The target is a DUF721 domain-containing protein from Persicobacter, or possibly one domain of it. Its site is a largely helical surface, where hydrophobic side chains lie among charged ones.

Target sequence: MRYKKPYEPGLRRKKDTSSVNESFAEYLKEFRLKDKYQATQVVSSWPELMGQAINSRTDKIFLNEGILYVKLNSSAMRQELAIAKQRVLEILWERFPKEIVYDVRFM

The binder is a nanobody of 117 residues, starting from this sequence: QVQLVESGGGLVQAGDSLRLSCAASGRSFIFRPAGWFRQAPGKERERVASIDPFDNETDYADSVKGRFTISRDNAKRTLYLQMNTLKPEDTAVYYCAADRGTGEYYWGQGTQVTVSS

Predicted complex (target, then binder):
Amino acid sequence: MRYKKPYEPGLRRKKDTSSVNESFAEYLKEFRLKDKYQATQVVSSWPELMGQAINSRTDKIFLNEGILYVKLNSSAMRQELAIAKQRVLEILWERFPKEIVYDVRFM
Amino acid sequence: QVQLVESGGGLVQAGDSLRLSCAASGRSFIFRPAGWFRQAPGKERERVASIDPFDNETDYADSVKGRFTISRDNAKRTLYLQMNTLKPEDTAVYYCAADRGTGEYYWGQGTQVTVSS
């Protein structure tokens, strides 16, 4: 192989099609679990990252395909945060890679 | 991450005024409720004043209403406490605090204010 890491004890490879498909499926499952865990961490970190003034006015928050959607119960705050969007992204990127959250949208 | 550093404390006489400053670091400070607490020897730390970052609504402990004024300058990331008509019972270590979003606070190291009669 290949690529991401060396094979552990018992180091080598098998070349049958069934084995390759099973290894790929296990890789995709691992990737999806890590990605899902990171998405959960982004959402759960919102209060600590932004503080209670913003958190108490957040009705709904979820991460979908790298975009953090934030529904606010104040149109004034929504507008202020939309103007400050770059600062919000920089706060997120201090803790999470851009691959996990590359954009934020206030609704 | 927010870091806070207080300054402006000292020894003054009853009736004097004093202005405390709190220099803040961290990108999120301007979004966080912030305030001043104080702790006299042998007593629990108590809230003195707080300010909301969006509507600038302030709240004060009854013991300081009309004498103390909290304000903030987001461009300088600085929180202020103007303390007028100081009394000996205002003697304490004053702490700057910012909301951490989890029911806890970020704290500064504190600055001593001593008011002699």
């Amino acid at each position: 192989m290949r690529y991401k890491k060396p094979y552990e004890p018992g180091l080598r490879r098998k070349k049958d099609t069934s084995s390759v498909n099973e290894s790929f499926a296990e890789y995709l499952k691992e990737f999806r679990l890590k990605d899902k865990y990171q998405a959960t961490q982004v959402v759960s970190s919102w209060p600590e990252l932004m503080g209670q003034a913003i958190n108490s006015r957040t009705d709904k928050i979820f991460l979908n395909e790298g975009i953090l959607y934030v529904k606010l119960n104040s149109s004034a705050m929504r507008q202020e945060l939309a103007i400050a969007k770059q600062r919000v992204l920089e706060i997120l990127w201090e803790r999470f890679p851009k691959e996990i959250v590359y954009d934020v949208r206030f609704m | 991450q927010v870091q806070l550093v207080e300054s402006g404390g000292g020894l003054v006489q009853a009736g004097d005024s004093l202005r405390l400053s709190c220099a803040a670091s961290g990108r999120s400070f301007i979004f966080r409720p912030a305030g001043w607490f104080r702790q006299a020897p042998g007593k629990e730390r108590e809230r003195v004043a707080s300010i909301d970052p969006f509507d600038n609504e302030t709240d004060y402990a009854d013991s300081v209403k009309g004498r103390f004024t909290i304000s903030r300058d987001n461009a300088k990331r600085t929180l202020y406490l103007q303390m007028n008509t100081l009394k000996p019972e205002d003697t304490a270590v004053y702490y700057c605090a910012a909301d951490r979003g989890t029911g806890e606070y970020y704290w500064g190291q504190g600055t001593q204010v001593t008011v002699s009669s």

All structures and binding outcomes here come from computational prediction, and none is measured. Numbering runs sequentially along each chain and follows no antibody scheme. Each candidate makes replacements in the template, the best binder so far, and is compared with it. CDR1, CDR2 and CDR3 are the binder's variable loops.

## Candidate 1

Problem: What follows from glycine in place of Asn56 in CDR2, with serines in place of Thr102 and Gly103 in CDR3? Thr102 grazes target Glu48, and the others make no lasting contact.

Solution: The candidate is far inferior by the score, with no reliable bound arrangement, so the template stays. The sparse contacts do not explain the loss.

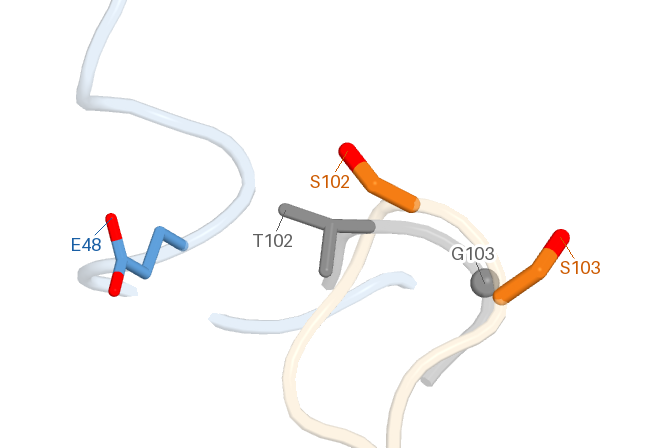
Serines in place of Thr102 and Gly103 are overlaid on the template's pose near target Glu48, with old side chains gray, new ones orange and target residues blue. Each close-up shows one of several predicted models, with close polar atoms joined by dashes; the text goes by what most predictions agree on, which may be fewer bonds.

## Candidate 2

Problem: Phe31 in CDR1 nestles among target Met50, Ile54, Leu81, Ala84, Arg87, Val88 and Ile91. How does methionine fare in its place?

Solution: It is predicted to be strongly deleterious, and the binder's placement becomes uncertain. Methionine is hydrophobic too, but its flexible chain probably fills this mostly nonpolar pocket less well than a rigid ring.

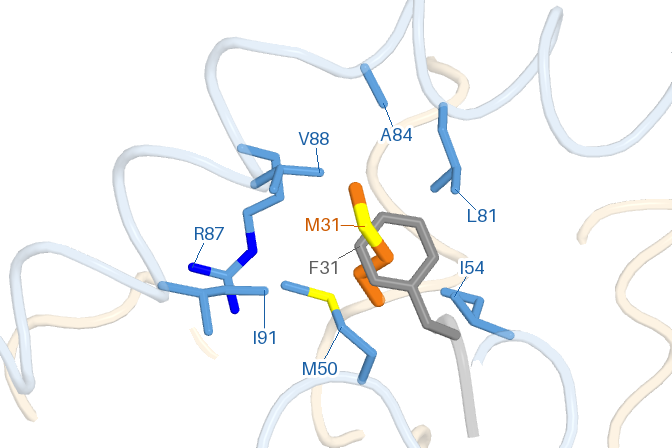
Methionine in place of Phe31 is shown with target Met50, Ile54, Leu81 and Val88.

## Candidate 3

Problem: Ile30 in CDR1 rests against target Arg87. What does valine in its place do?

Solution: This candidate is much inferior by the score and yields no dependable complex. Valine is one carbon smaller, which may weaken packing that this particular template needs.

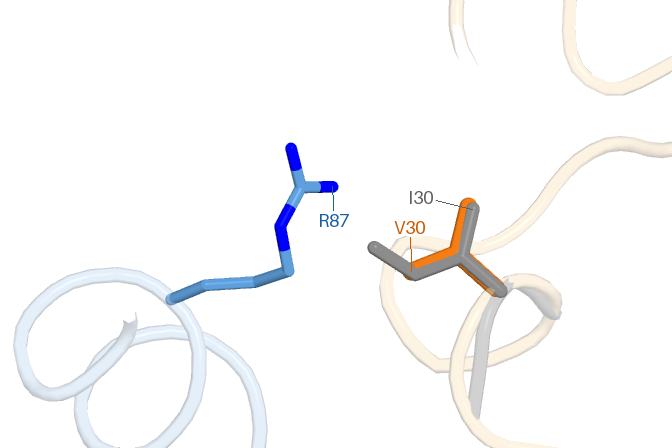
Valine in place of Ile30 appears beside target Arg87.

## Candidate 4

Problem: In CDR1, Arg27 forms salt bridges with target Glu90 and Glu94 and, like Ser28, touches target Ile91. Asp52 in CDR2 pairs with target Arg57. What happens with tyrosine in place of Arg27, leucine in place of Ser28 and proline in place of Asp52?

Solution: The set is predicted to be highly deleterious, leaving no trustworthy contacts to inspect. Losing charge pairs in both loops is a plausible cause, though no replacement is isolated.

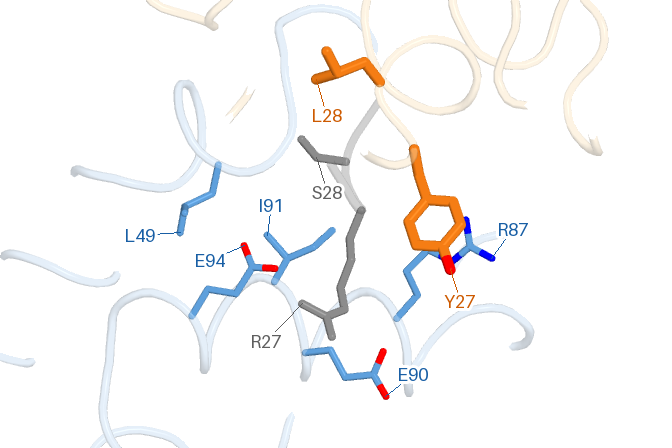
Tyrosine in place of Arg27 and leucine in place of Ser28 are overlaid near target Glu90, Ile91 and Glu94.

## Candidate 5

Problem: Pro53 in CDR2 lies against target Ala53. What is the effect of arginine in place of this proline?

Solution: By the score it is far inferior, and the binding geometry is unresolved. A long, charged side chain may not fit here, and the loop may miss proline's rigidity.

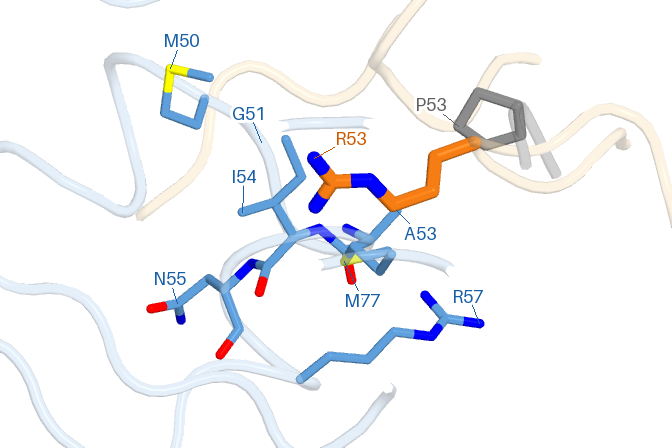
Arginine in place of Pro53 is overlaid near target Ala53, Ile54 and Arg57.

## Candidate 6

Problem: Ile30 touches target Arg87, while Arg32, also in CDR1, hydrogen bonds to the backbone of target Glu48 and Leu49 and lies against target Gly51. How does the binder respond to phenylalanine in place of each?

Solution: The pair is predicted to be severely deleterious, with no convincing complex. Phenylalanine's side chain cannot donate arginine's hydrogen bonds, although added bulk at position 30 could also matter.

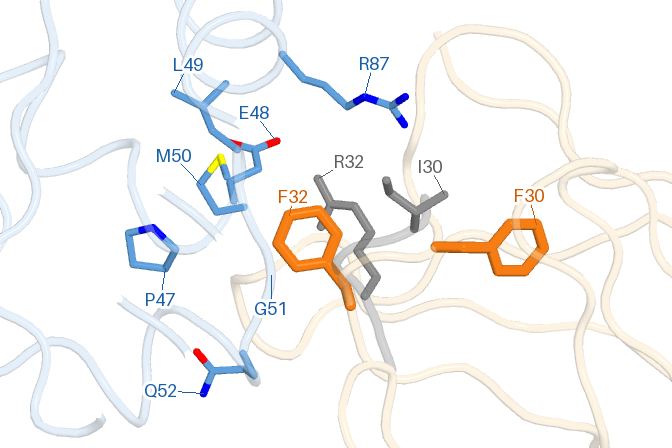
Phenylalanines in place of Ile30 and Arg32 are overlaid near target Glu48, Leu49 and Arg87.

## Candidate 7

Problem: Phe54 in CDR2 covers target Ala53, Ile54 and Met77, Thr102 brushes target Glu48, and Ala34 in CDR1 has no steady partner. What comes of methionine in place of Ala34, isoleucine in place of Phe54 and serine in place of Thr102?

Solution: The result is far inferior by the score and cannot be placed reliably. Isoleucine may cover the hydrophobic patch less fully, or methionine may disturb the loop's base.

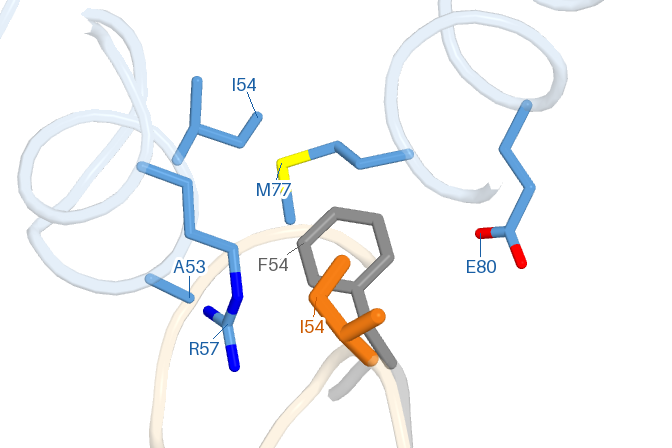
Isoleucine in place of Phe54 is overlaid near target Ala53, Ile54 and Met77.

## Candidate 8

Problem: Arg32 bonds to the target backbone, Asp52 pairs with target Arg57, and Gly101 in CDR3 skims target Pro47, Glu48, Gly51 and Gln52. What about histidine in place of Arg32, arginine in place of Asp52 and serine in place of Gly101?

Solution: Together they are predicted to be strongly deleterious, and no clear binding mode emerges. Histidine's shorter reach, repulsion from target Arg57 and crowding at position 101 could each contribute.

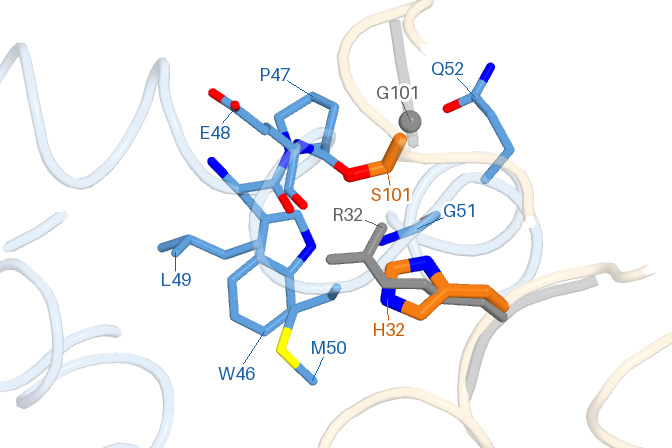
Histidine in place of Arg32 and serine in place of Gly101 are overlaid near target Glu48, Leu49 and Gly51.

## Candidate 9

Problem: Arg100 in CDR3 has only glancing contact with target Pro47 and Glu48. Does lysine in its place matter?

Solution: The candidate is superior by the score and becomes the template. Lys100 keeps the positive charge near target Glu48 and makes the same faint contacts, so these do not explain the gain.

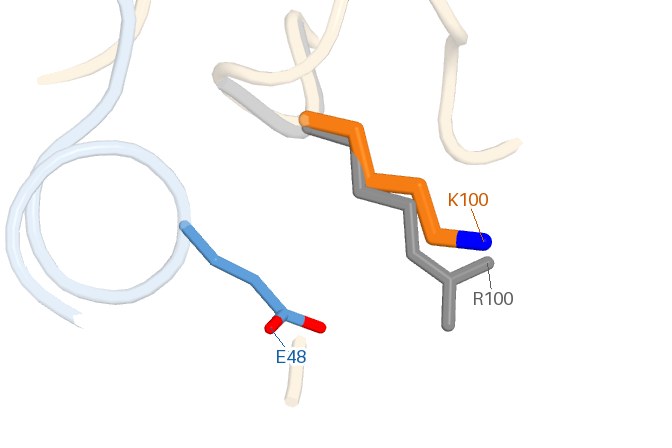
Lysine in place of Arg100 is shown with target Glu48.

## Candidate 10

Problem: Ser28 touches target Ile91, Asp52 now only grazes target Ala53 and Arg57, and Asp99 in CDR3 lies against target Gln52, hydrogen bonding to its backbone. What results from tyrosine in place of Ser28, glutamate in place of Asp52 and serine in place of Asp99?

Solution: The combination is much inferior by the score, and its interface is uncertain. Tyrosine may be too large, or serine too short to keep the hydrogen bond.

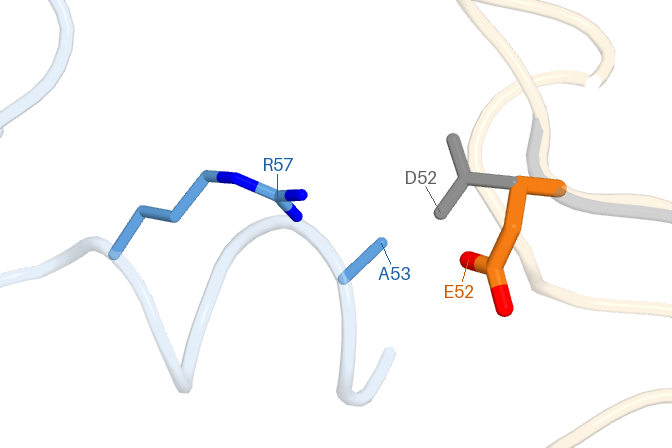
Glutamate in place of Asp52 is overlaid near target Ala53 and Arg57.

## Candidate 11

Problem: Arg27 pairs with target Glu90 and Glu94 and touches target Ile91, Ile30 meets target Arg87, and Asn56 has no steady partner. How do lysine in place of Arg27, valine in place of Ile30 and glycine in place of Asn56 fare?

Solution: They are predicted to be beneficial, and all enter the template. Lys27 loses the salt bridge to target Glu90, keeps the other contacts and adds a backbone hydrogen bond to target Arg87. Val30 still meets that arginine, while Gly56 has no lasting contact.

Valine alone is deleterious in candidate 3, so its effect apparently depends on the surrounding sequence. The new hydrogen bond may reflect a better seated loop, but no single replacement can take the credit.

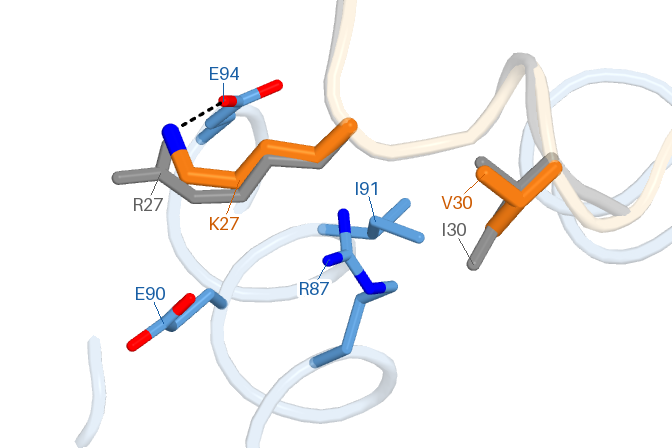
Lysine in place of Arg27 and valine in place of Ile30 appear with target Arg87, Glu90, Ile91 and Glu94.

## Candidate 12

Problem: Ser28 borders target Ile91, and Phe31 occupies the hydrophobic pocket. What follows from glycine in place of Ser28 and lysine in place of Phe31?

Solution: The pair is far inferior by the score, with no credible bound arrangement. Burying lysine's charge is probably costly, and glycine may also loosen the loop.

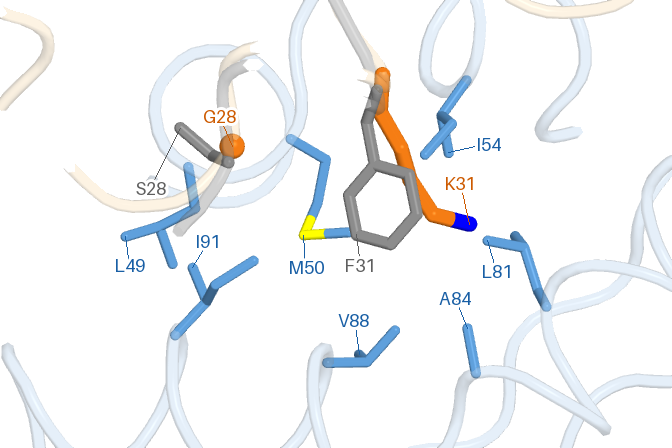
Glycine in place of Ser28 and lysine in place of Phe31 are overlaid near target Met50, Val88 and Ile91.

## Candidate 13

Problem: What does asparagine in place of Ser28, which sits against target Ile91, do on its own?

Solution: It is predicted to be highly deleterious, and the complex is left in doubt. A larger polar group may be hard to accommodate against the nonpolar isoleucine.

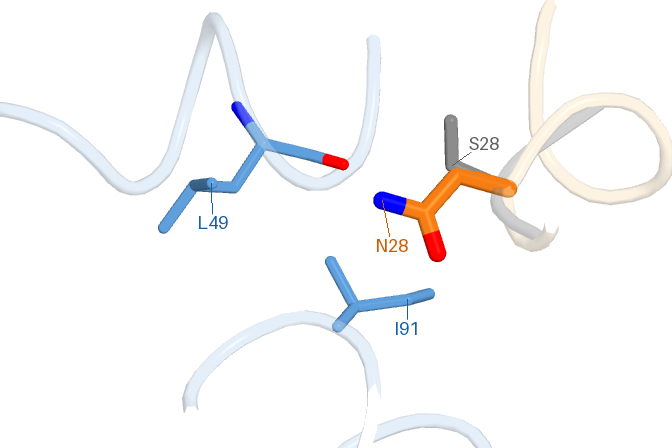
Asparagine in place of Ser28 is overlaid near target Leu49 and Ile91.

## Candidate 14

Problem: Lys27 engages target Arg87, Glu90, Ile91 and Glu94, Arg32 bonds to the target backbone, and Lys100 brushes target Pro47 and Glu48. What happens with asparagine in place of Lys27, histidine in place of Arg32 and threonine in place of Lys100?

Solution: By the score this candidate is far inferior, and it has no settled placement. Each replacement removes positive charge near target glutamates, a likely but unconfirmed cause.

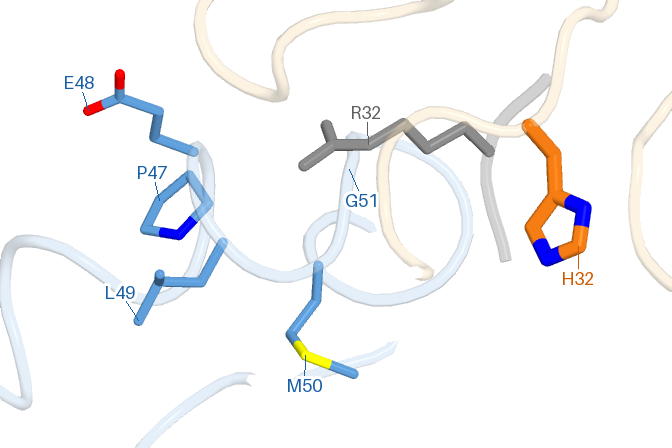
Histidine in place of Arg32 is overlaid near target Glu48, Leu49 and Gly51.

## Candidate 15

Problem: Neither Glu57 in CDR2 nor Glu104 in CDR3 touches the target steadily. What is the effect of arginine in place of Glu57 and glycine in place of Glu104?

Solution: The pair is superior by the score and is carried into the template. Neither new residue makes a steady contact, but binder Thr102 now rests against target Pro47. Glycine may let CDR3 settle differently, or the more positive overall charge may help; the two replacements are not tested separately.

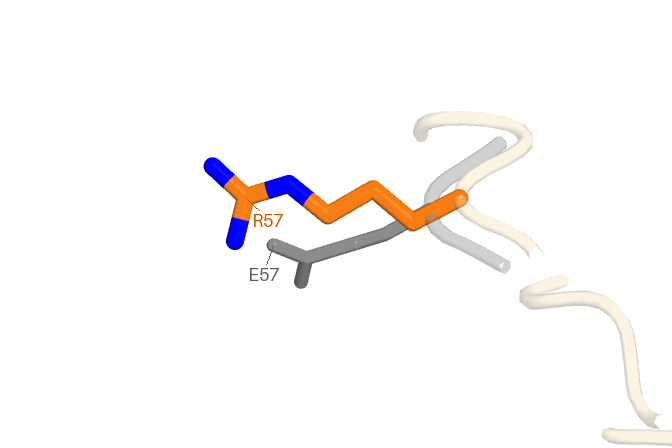
Arginine in place of binder Glu57 is shown, with no target residue near enough to draw.

## Candidate 16

Problem: Gly101 now skims target Pro47, Gly51, Gln52 and Asn55. How does leucine fare in its place?

Solution: Leucine is predicted to be strongly deleterious, giving no dependable interface. The loop probably passes too close to the target to admit a bulky side chain, or needs glycine's backbone freedom.

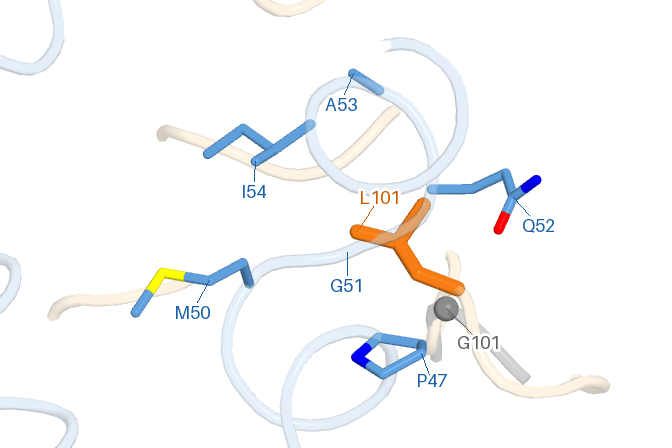
Leucine in place of Gly101 is overlaid near target Pro47, Gly51 and Gln52.

## Candidate 17

Problem: The pocket around Phe31 includes target Met50, Ile54, Leu81 and Val88. What comes of tyrosine in place of Phe31?

Solution: It is much inferior by the score, and the binder cannot be positioned with confidence. Tyrosine adds only a hydroxyl, which presumably lacks room or a hydrogen bond partner. Taken with methionine and lysine, this suggests a pocket selective for both shape and nonpolar character.

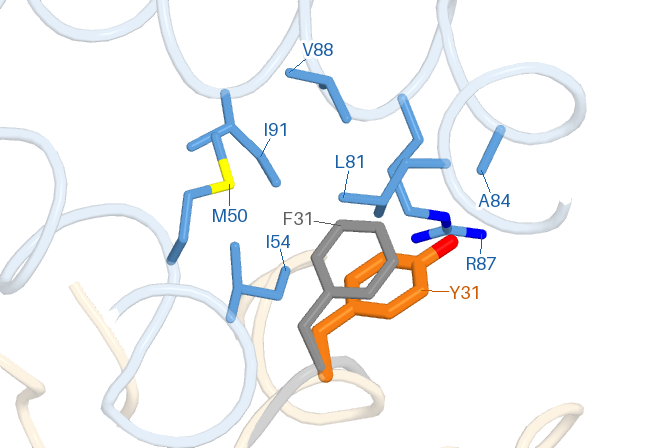
Tyrosine in place of Phe31 is overlaid among target Met50, Ile54, Leu81 and Val88.

## Candidate 18

Problem: Lys27 bonds to target Arg87 and Glu94, Gly101 passes close to target Gly51, and Tyr106 in CDR3 grazes target Glu48. What results from phenylalanine in place of Lys27, valine in place of Gly101 and asparagine in place of Tyr106?

Solution: The set is predicted to be severely deleterious, with no reliable complex, and the template stands. A lost salt bridge and bulk at position 101 are both plausible reasons.

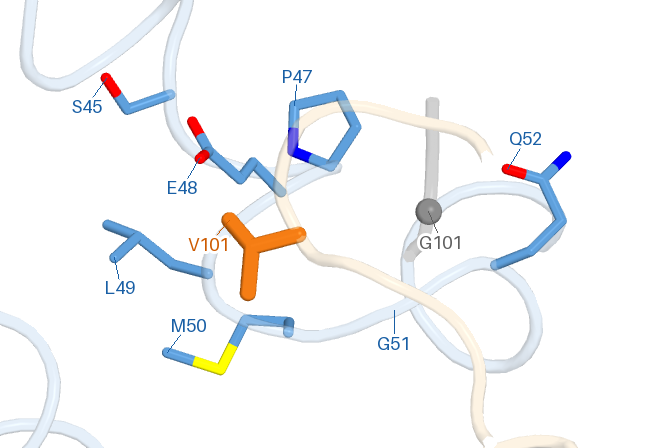
Valine in place of Gly101 is overlaid near target Pro47, Gly51 and Gln52.

## The resulting design

The best design is candidate 15, far superior to the start by the score. It carries the new residues Lys27, Val30, Gly56, Arg57, Lys100 and Gly104, and its interface is predicted with confidence.

Final sequence: QVQLVESGGGLVQAGDSLRLSCAASGKSFVFRPAGWFRQAPGKERERVASIDPFDGRTDYADSVKGRFTISRDNAKRTLYLQMNTLKPEDTAVYYCAADKGTGGYYWGQGTQVTVSS

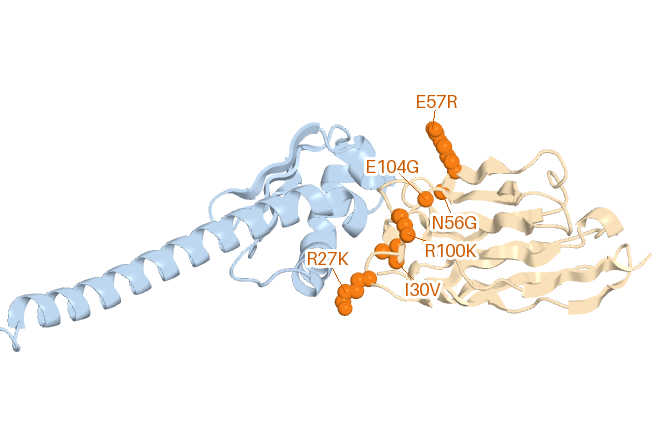
The whole final complex shows the target in pale blue and the binder in pale orange, with side chains that differ from the start as orange spheres.

The predictions favor a binder anchored by phenylalanine at position 31, in the pocket lined by target Met50, Ile54, Leu81, Val88 and Ile91. Beside it, binder Pro53 and Phe54 cover the patch around target Ala53, a small serine at 28 meets target Ile91, and an aliphatic residue at 30 meets target Arg87. Valine serves there only in the company of other replacements.

Around this core, they favor positive side chains at binder position 27, facing target Glu94, and at 32, reaching the backbone of target Glu48 and Leu49. In CDR3, Asp99 bonds to target Gln52, Thr102 lies against target Pro47 and Glu48, and lysine at 100 and glycine at 101 are preferred. Support for positions 27, 32, 54, 99 and 102 is less direct, since they change only in combinations.

The predictions argue against a polar or flexible side chain at 31, added bulk at 28, 53 or 101, and loss of the positive charges facing the target's glutamates. One possible strain remains untested: binder framework Arg77 sits near the like charge of target Arg87.